# Reading the interface between a minibinder and a bacterial Ap4A hydrolase

The target is a bacterial diadenosine tetraphosphate (Ap4A) hydrolase of the HIT family: MSCEITSGRRTVPGGAVQETRFFHAHQDVAYPIPGQIVVTAKRHFCFLTEMSQAETSEFLPLVQRIRREQERQLGIEHVYYIYNEDTTHHFHLWMVPRYPWMARFGKSIEAVRPALRHAREQMSSEHHLAAVAEAAAKLRESLAREVEGD

The starting design is a 66-residue minibinder: ERVIGARRTVYPFIFEGRRYSLYILTAIWQDENGRKAVDISVQLYEVDDDGDLGLLYMDSTRIPLN

A model of the two together, with the target as the first chain:
């Protein structure tokens, strides 16, 4: 959230799937893979060791809730968790689902970068983007129910 | 609800020697009563020399269309 005054402070349907005291979670739009979630810190810090104890206590449960709903709502069986401290100026965690189509780009971590590039360059048709929006909505709705149930 | 239309727009630009890309996703939703709304998601990235993206800003909003 770069500007407190913007109308964009409202967390409405779109890419946003959950907001907590210390984090945003949203569907990745640049890499439009359904259910690819980016968890982004609200406070500016770069290194994992800079995360406060309060932020730490909130972070892992949030990631676990998202991971659980990726499986329950979207059938995502495996996720890559990625954050690169050497190339980033703000803490965020990518939760990249591994779909069967990614296997053509390699095994394991070797497939991730070329799959992301493929998604950015080749998966922006109306059909792909609708799937992304629908996946984000499923996660948003299920995460809202879990928070209320707690 | 279901998505009945979606489009992504990308605006690359350079400012003060740094490369950026603005990604906008627009999705049109329709509920069970036929009412429509537009979801707009905005994500701003810095682009490094390898073409990799670093997120700088994000926001989203929904506008009812009646």
């Amino acid at each position: 959230m770069s500007c407190e005054i913007t109308s964009g402070r409202r967390t409405v349907p779109g890419g946003a799937v959950q907001e907590t005291r210390f984090f945003h979670a949203h569907q990745d739009v640049a890499y439009p893979i359904p259910g690819q979630i980016v968890v982004t810190a609200k406070r500016h810090f770069c290194f994992l060791t800079e995360m406060s104890q309060a932020e730490t206590s909130e972070f892992l449960p949030l990631v676990q809730r998202i991971r659980r709903e990726q499986e329950r709502q979207l059938g995502i069986e495996h996720v890559y968790y990625i954050y690169n401290e050497d190339t980033t100026h703000h803490f965020h965690l990518w939760m990249v689902p591994r779909y069967p189509w990614m296997a053509r780009f390699g095994k394991s971590i070797e497939a991730v970068r070329p799959a992301l590039r493929h998604a950015r360059e080749q998966m922006s048709s109306e059909h792909h983007l609708a799937a992304v929006a629908e996946a984000a909505a499923k996660l948003r709705e299920s995460l809202a129910r879990e928070v209320e149930g707690d | 609800e279901r998505v009945i239309g979606a489009r992504r727009t990308v605006y690359p630009f350079i400012f003060e020697g740094r490369r950026y890309s603005l990604y906008i996703l627009t999705a049109i939703w329709q509920d069970e009563n036929g009412r429509k709304a537009v979801d707009i998601s905005v994500q701003l990235y810095e682009v490094d020399d390898d073409g990799d993206l670093g997120l700088l800003y994000m926001d989203s909003t929904r506008i009812p269309l009646n």

The binder's four strands face a site built from the target's P13–A16 loop, its H24–P32 stretch, and helices carrying R113, R120 and E126–R140. All structures here are models, and each shift in binding is a computed prediction that no measurement has checked. Every swap is made in the binder, and each trial is compared with the baseline, the best design so far.

## The first two strands and the target's helices

What happens with W29L and T61I together? W29 lies against target A133, E134 and A137, while T61 only brushes target V12 and P13. The pair is computed to be neutral, and the baseline stands. L29 makes no lasting contact and I61 grazes target G14, so the tryptophan's packing may matter less than its size suggests.

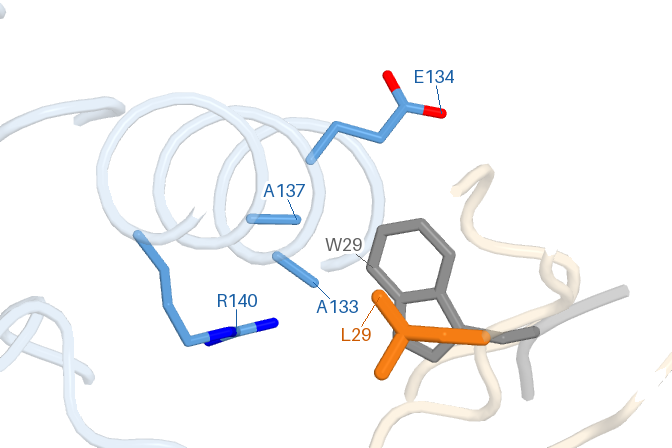
W29L beside target A133, E134 and A137, with the old side chain gray, the new one orange and target residues blue. Here and below, any dashes link polar atoms that lie close in one sampled model; the text goes by what most predictions agree on, which may be fewer bonds.

How about R8F with L53V? R8 hydrogen-bonds to the target backbone at V29, A30 and R120 and leans on target V29 and L129; L53 rests against target Y31 and R120. This combination is computed to be strongly unfavorable and is dropped. The binder can no longer be placed reliably. Phenylalanine cannot donate arginine's hydrogen bonds and valine has less reach than leucine, so either could be responsible.

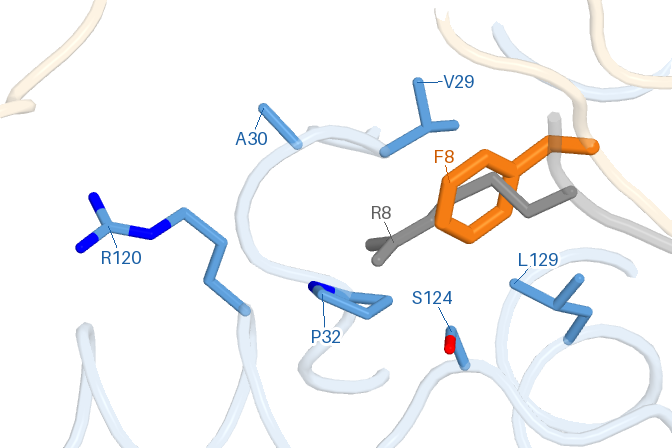
R8F with target V29, A30, R120 and L129.

What does Y23R do, where the tyrosine ring meets target A30 and R120? It is computed to be strongly unfavorable, so tyrosine stays. No dependable pose emerges, but a plausible reason is that the swap removes a flat packing surface and brings a positive charge close to the target's arginine.

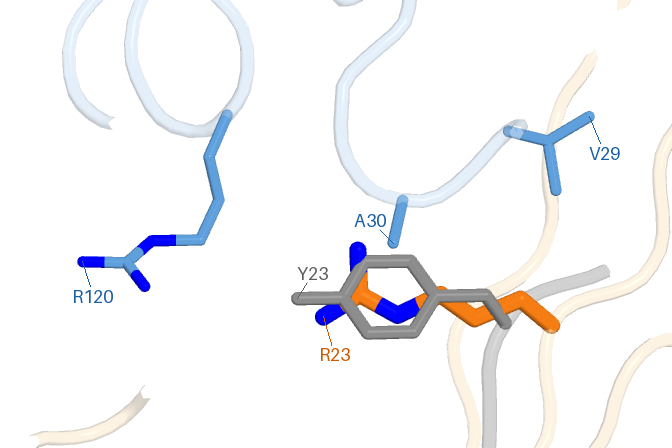
Y23R near target V29, A30 and R120.

And A6Y with R62E? A6 touches target L129, while R62 touches target V12 and sits near the like charge of target R140. The result is computed to be strongly unfavorable, and neither swap is kept. The binder's position becomes uncertain. Glutamate should suit a nearby arginine, which casts suspicion on the bulky tyrosine, though this trial cannot separate them.

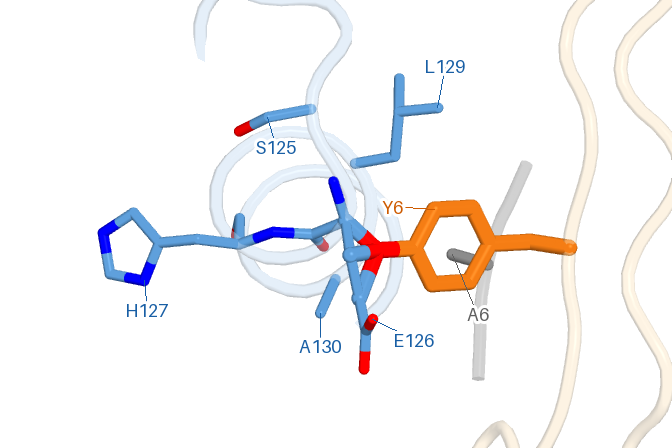
A6Y next to target E126, L129 and A130.

## The third strand and the glycine loop

What follows from D39Y, where the aspartate sits against target G14? The swap is computed to be neutral and is not adopted. Y39 lies on target G15 instead, and binder Q43 trades its hydrogen bond to target Q27 for bonds to D28 and A30. The gains and losses seem to cancel.

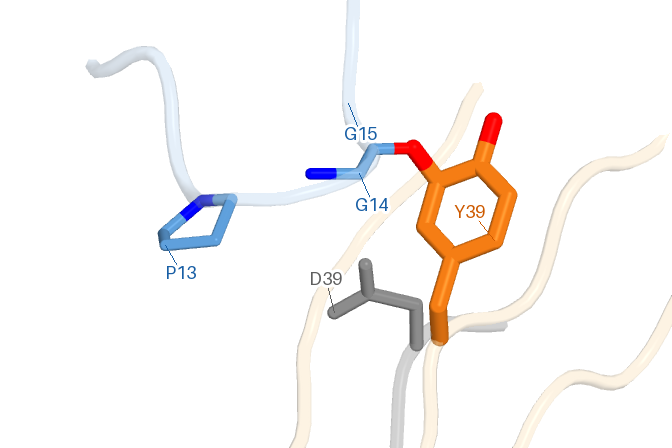
D39Y by target P13, G14 and G15.

Two residues along, S41 hydrogen-bonds to the backbone of target G15, so what comes of S41D? It is computed to be favorable and enters the baseline. D41 keeps that bond, and binder S60 now settles against target P13. A carboxylate is a good acceptor for a backbone NH, and may hold this loop more firmly than a hydroxyl does.

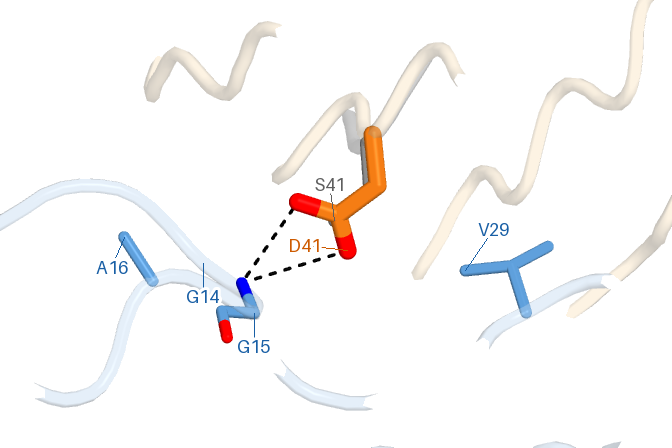
S41D with target G14, G15, A16 and V29.

## Around the edges of the site

What of V3Y with S60D? V3 contacts target A130 and E134, and S60 has its contact with target P13. Together they are computed to be strongly unfavorable, and both are discarded. Y3 lies against target A133 and E134, D60 hydrogen-bonds to the backbone of target A16, and binder R7 gains a salt bridge with target E126. Yet binder W29 loses target A133 and E134, and binder A6 loses a backbone bond to E126, so the ring may be disturbing the fit along the helix.

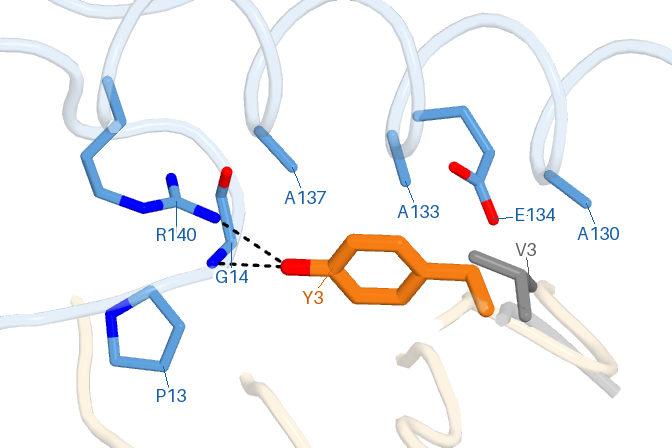
V3Y alongside target A130, A133, E134 and A137.

How does the design respond to R8Q with D31V? R8 bonds to the target backbone at V29, A30 and R120, whereas D31 has no regular partner. The response is computed to be unfavorable, leaving the baseline unchanged. Q8 still touches target L129, but of those bonds it keeps only the one to V29, and binder V31 stays out of contact. Binder D50 and D52 also lose their links to target R117. Glutamine probably lacks the reach and the donors to replace arginine, although D31V may contribute.

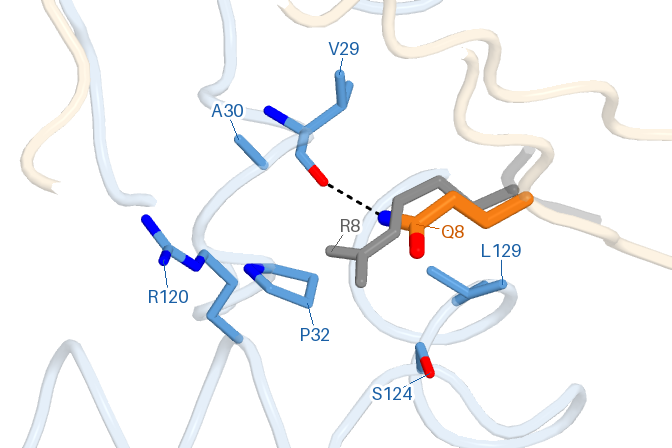
R8Q with target V29, A30, R120 and L129.

What about R35A and R62A? R35 has no consistent target contact, and R62 lies near target R140. The double swap is computed to be unfavorable, so both arginines remain. A35 touches nothing steadily, A62 skims target I5 and V12, and binder S60 leaves target P13. Removing a like charge ought to help, and the contacts give no clear account of the decline.

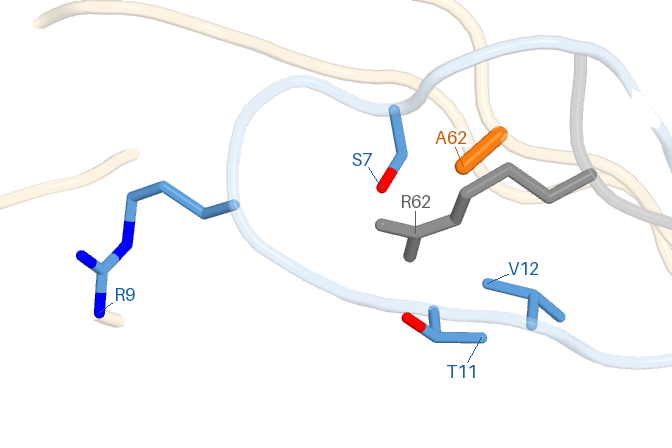
R62A near target S7, R9, T11 and V12.

What is the effect of I28T, at a second-strand residue with no stable target contact? It is computed to be favorable, and the baseline takes it up. T28 stays clear of the target too, so contacts do not explain the gain. Threonine keeps the branched shape that suits a strand while being more polar, which might benefit the binder's own fold.

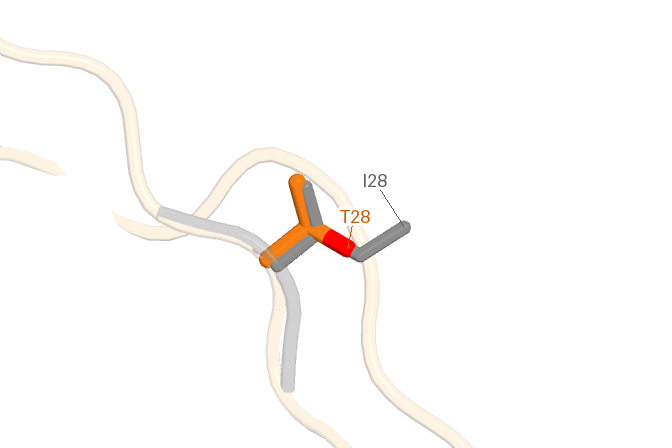
I28T, with no target residue close enough to be drawn.

Where do P12E and G54S lead? P12 has no steady partner on the target, and G54 just grazes target H92. This pair is computed to be favorable, and both swaps are carried forward. E12 remains out of contact, while S54 lightly touches target T87, T88 and H89. Proline and glycine both tend to be poor strand formers, so a steadier sheet is one possible reason, but neither swap can be credited alone.

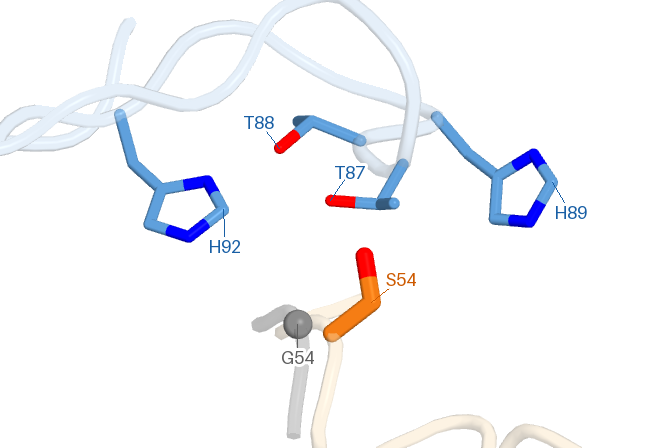
G54S beside target T87, T88, H89 and H92.

## The central contacts and their neighbors

Y45 hydrogen-bonds to target D28 and rests on target A30, so how does Y45W compare? It is computed to be neutral, and tyrosine is retained. W45 gives up the hydrogen bond but lies against target D28, A30 and W94. Broader packing apparently makes up for the lost polar contact.

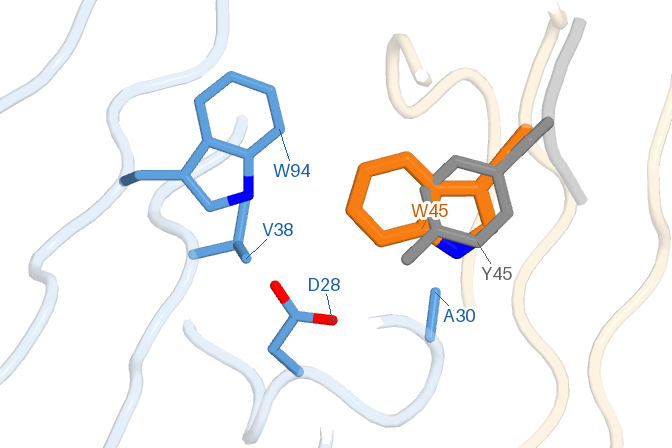
Y45W among target D28, A30, V38 and W94.

What does G51E change, given that G51 hydrogen-bonds to target R120 through its own backbone? Its effect is also computed to be neutral, and the baseline holds. E51 keeps the bond, which needs no particular side chain, and forms no salt bridge. Being near an arginine does not guarantee a partner for an acid.

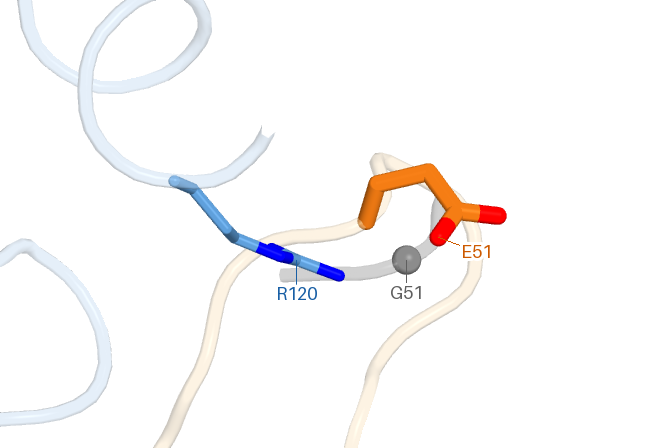
G51E next to target R120.

Back at the glycine loop, what does D41P do to a residue that bonds to the backbone of target G15? The swap is computed to be strongly unfavorable and is set aside. P41 presses against target G14 and G15 without that bond, although binder S60 gains one to G14. Proline has no side-chain acceptor and may also distort the strand.

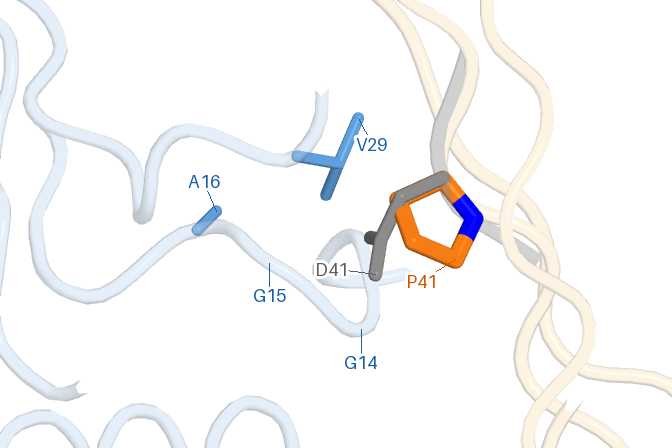
D41P with target G14, G15, A16 and V29.

How do A6R and S60Q fare, with A6 lying against target L129 and A130, and S60 against target P13? They are computed to be strongly unfavorable, and neither is adopted. The complex has no trustworthy arrangement from which to read contacts. Both swaps put longer side chains where small ones fit, so crowding is possible at either place.

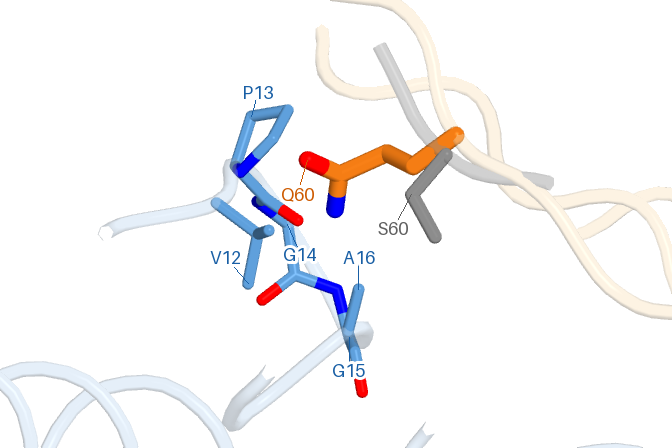
S60Q near target P13, G14, G15 and A16, with the variant laid onto the earlier design's pose.

What if I4V accompanies D41Y? I4 scarcely reaches target E126, and D41 holds the backbone of target G15. The outcome is computed to be unfavorable, so the baseline is kept. V4 makes the same faint contact, while Y41 lies on target G15 and V29 without the hydrogen bond. As with proline, packing seems a poor substitute for that bond, though I4V cannot be excluded.

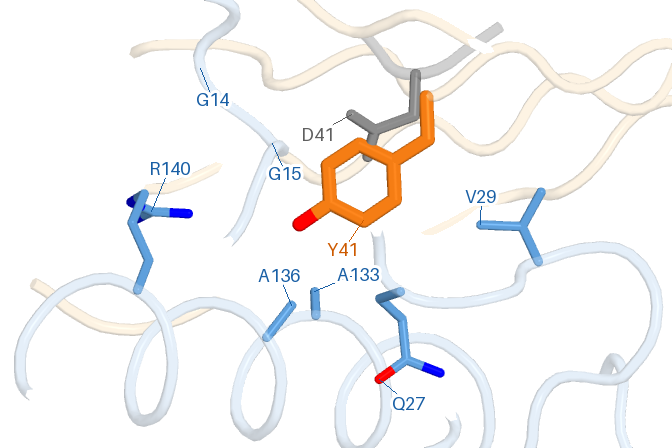
D41Y among target G14, G15, Q27 and V29.

Next, what about L25D with D50E? L25 nestles against target V29 and L129, and D50 only just reaches target R113. These swaps are computed to be strongly unfavorable and are left behind. E50 gains a salt bridge with R113, but D25 loses L129, and the backbone bonds from binder R8 to target R120 and from binder Q43 to target Q27 disappear. Placing a charge in a hydrophobic patch probably costs more than the bridge returns.

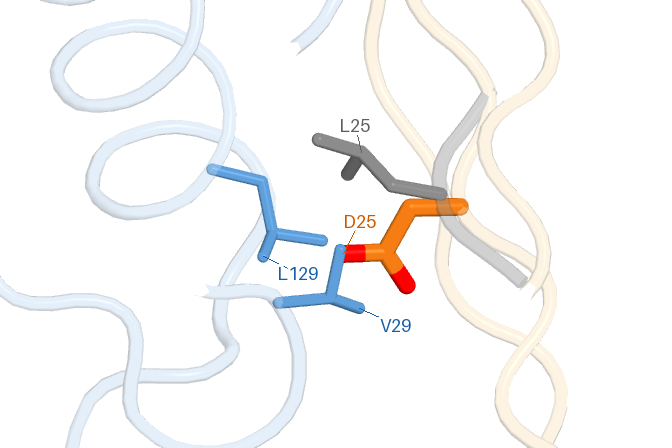
L25D with target V29 and L129.

What does A6L do on its own, where the alanine meets target L129 and A130? It is computed to be strongly unfavorable, and alanine stays. L6 adds contact with target E126, but binder R8 loses its packing against target V29 and its bond to A30. Leucine may wedge the strand away from the helix, a reading that also fits the tyrosine and arginine variants here.

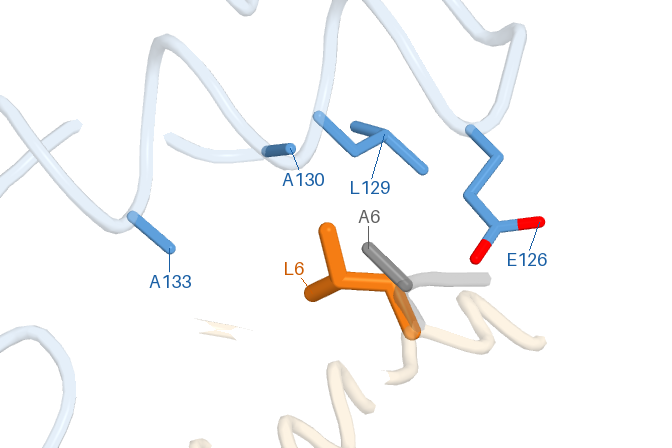
A6L against target E126, L129, A130 and A133.

## What this target wants

The best design carries P12E, I28T, S41D and G54S: ERVIGARRTVYEFIFEGRRYSLYILTATWQDENGRKAVDIDVQLYEVDDDGDLSLLYMDSTRIPLN

It is computed to be far more favorable than the start, and its interface is modelled with confidence.

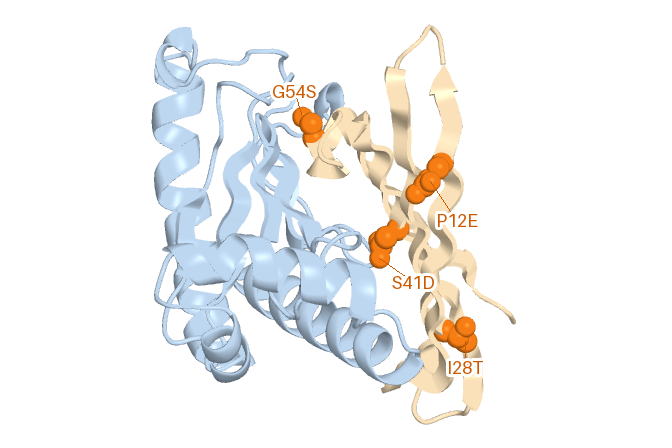
The whole final complex, with the target pale blue, the binder pale orange and side chains that differ from the start as orange spheres.

The predictions favor an interface centered on target V29, A30, R120 and L129. The binder meets these with a long hydrogen-bond donor at R8, an aromatic ring at Y23, hydrophobic side chains at L25 and L53, and a small residue at A6. The evidence for R8, L25 and L53 comes from paired swaps and is less direct. Binder Q43 and D52, never varied, add hydrogen bonds to the target backbone and a salt bridge to target R113.

At the target's glycine loop, the predictions favor a short acceptor at binder position 41, with aspartate the best of those tried. They also favor T28 and the E12–S54 pair, possibly through the binder's own fold. Positions 29, 39, 45 and 51 tolerate the swaps tried without benefit.

The modelled results argue against bulk at position 6, arginine at 23 and proline at 41, and more tentatively against a charge at 25 or larger residues at 3 and 60. Added contacts are no reason to expect tighter binding when they come at the cost of hydrogen bonds to the target's backbone.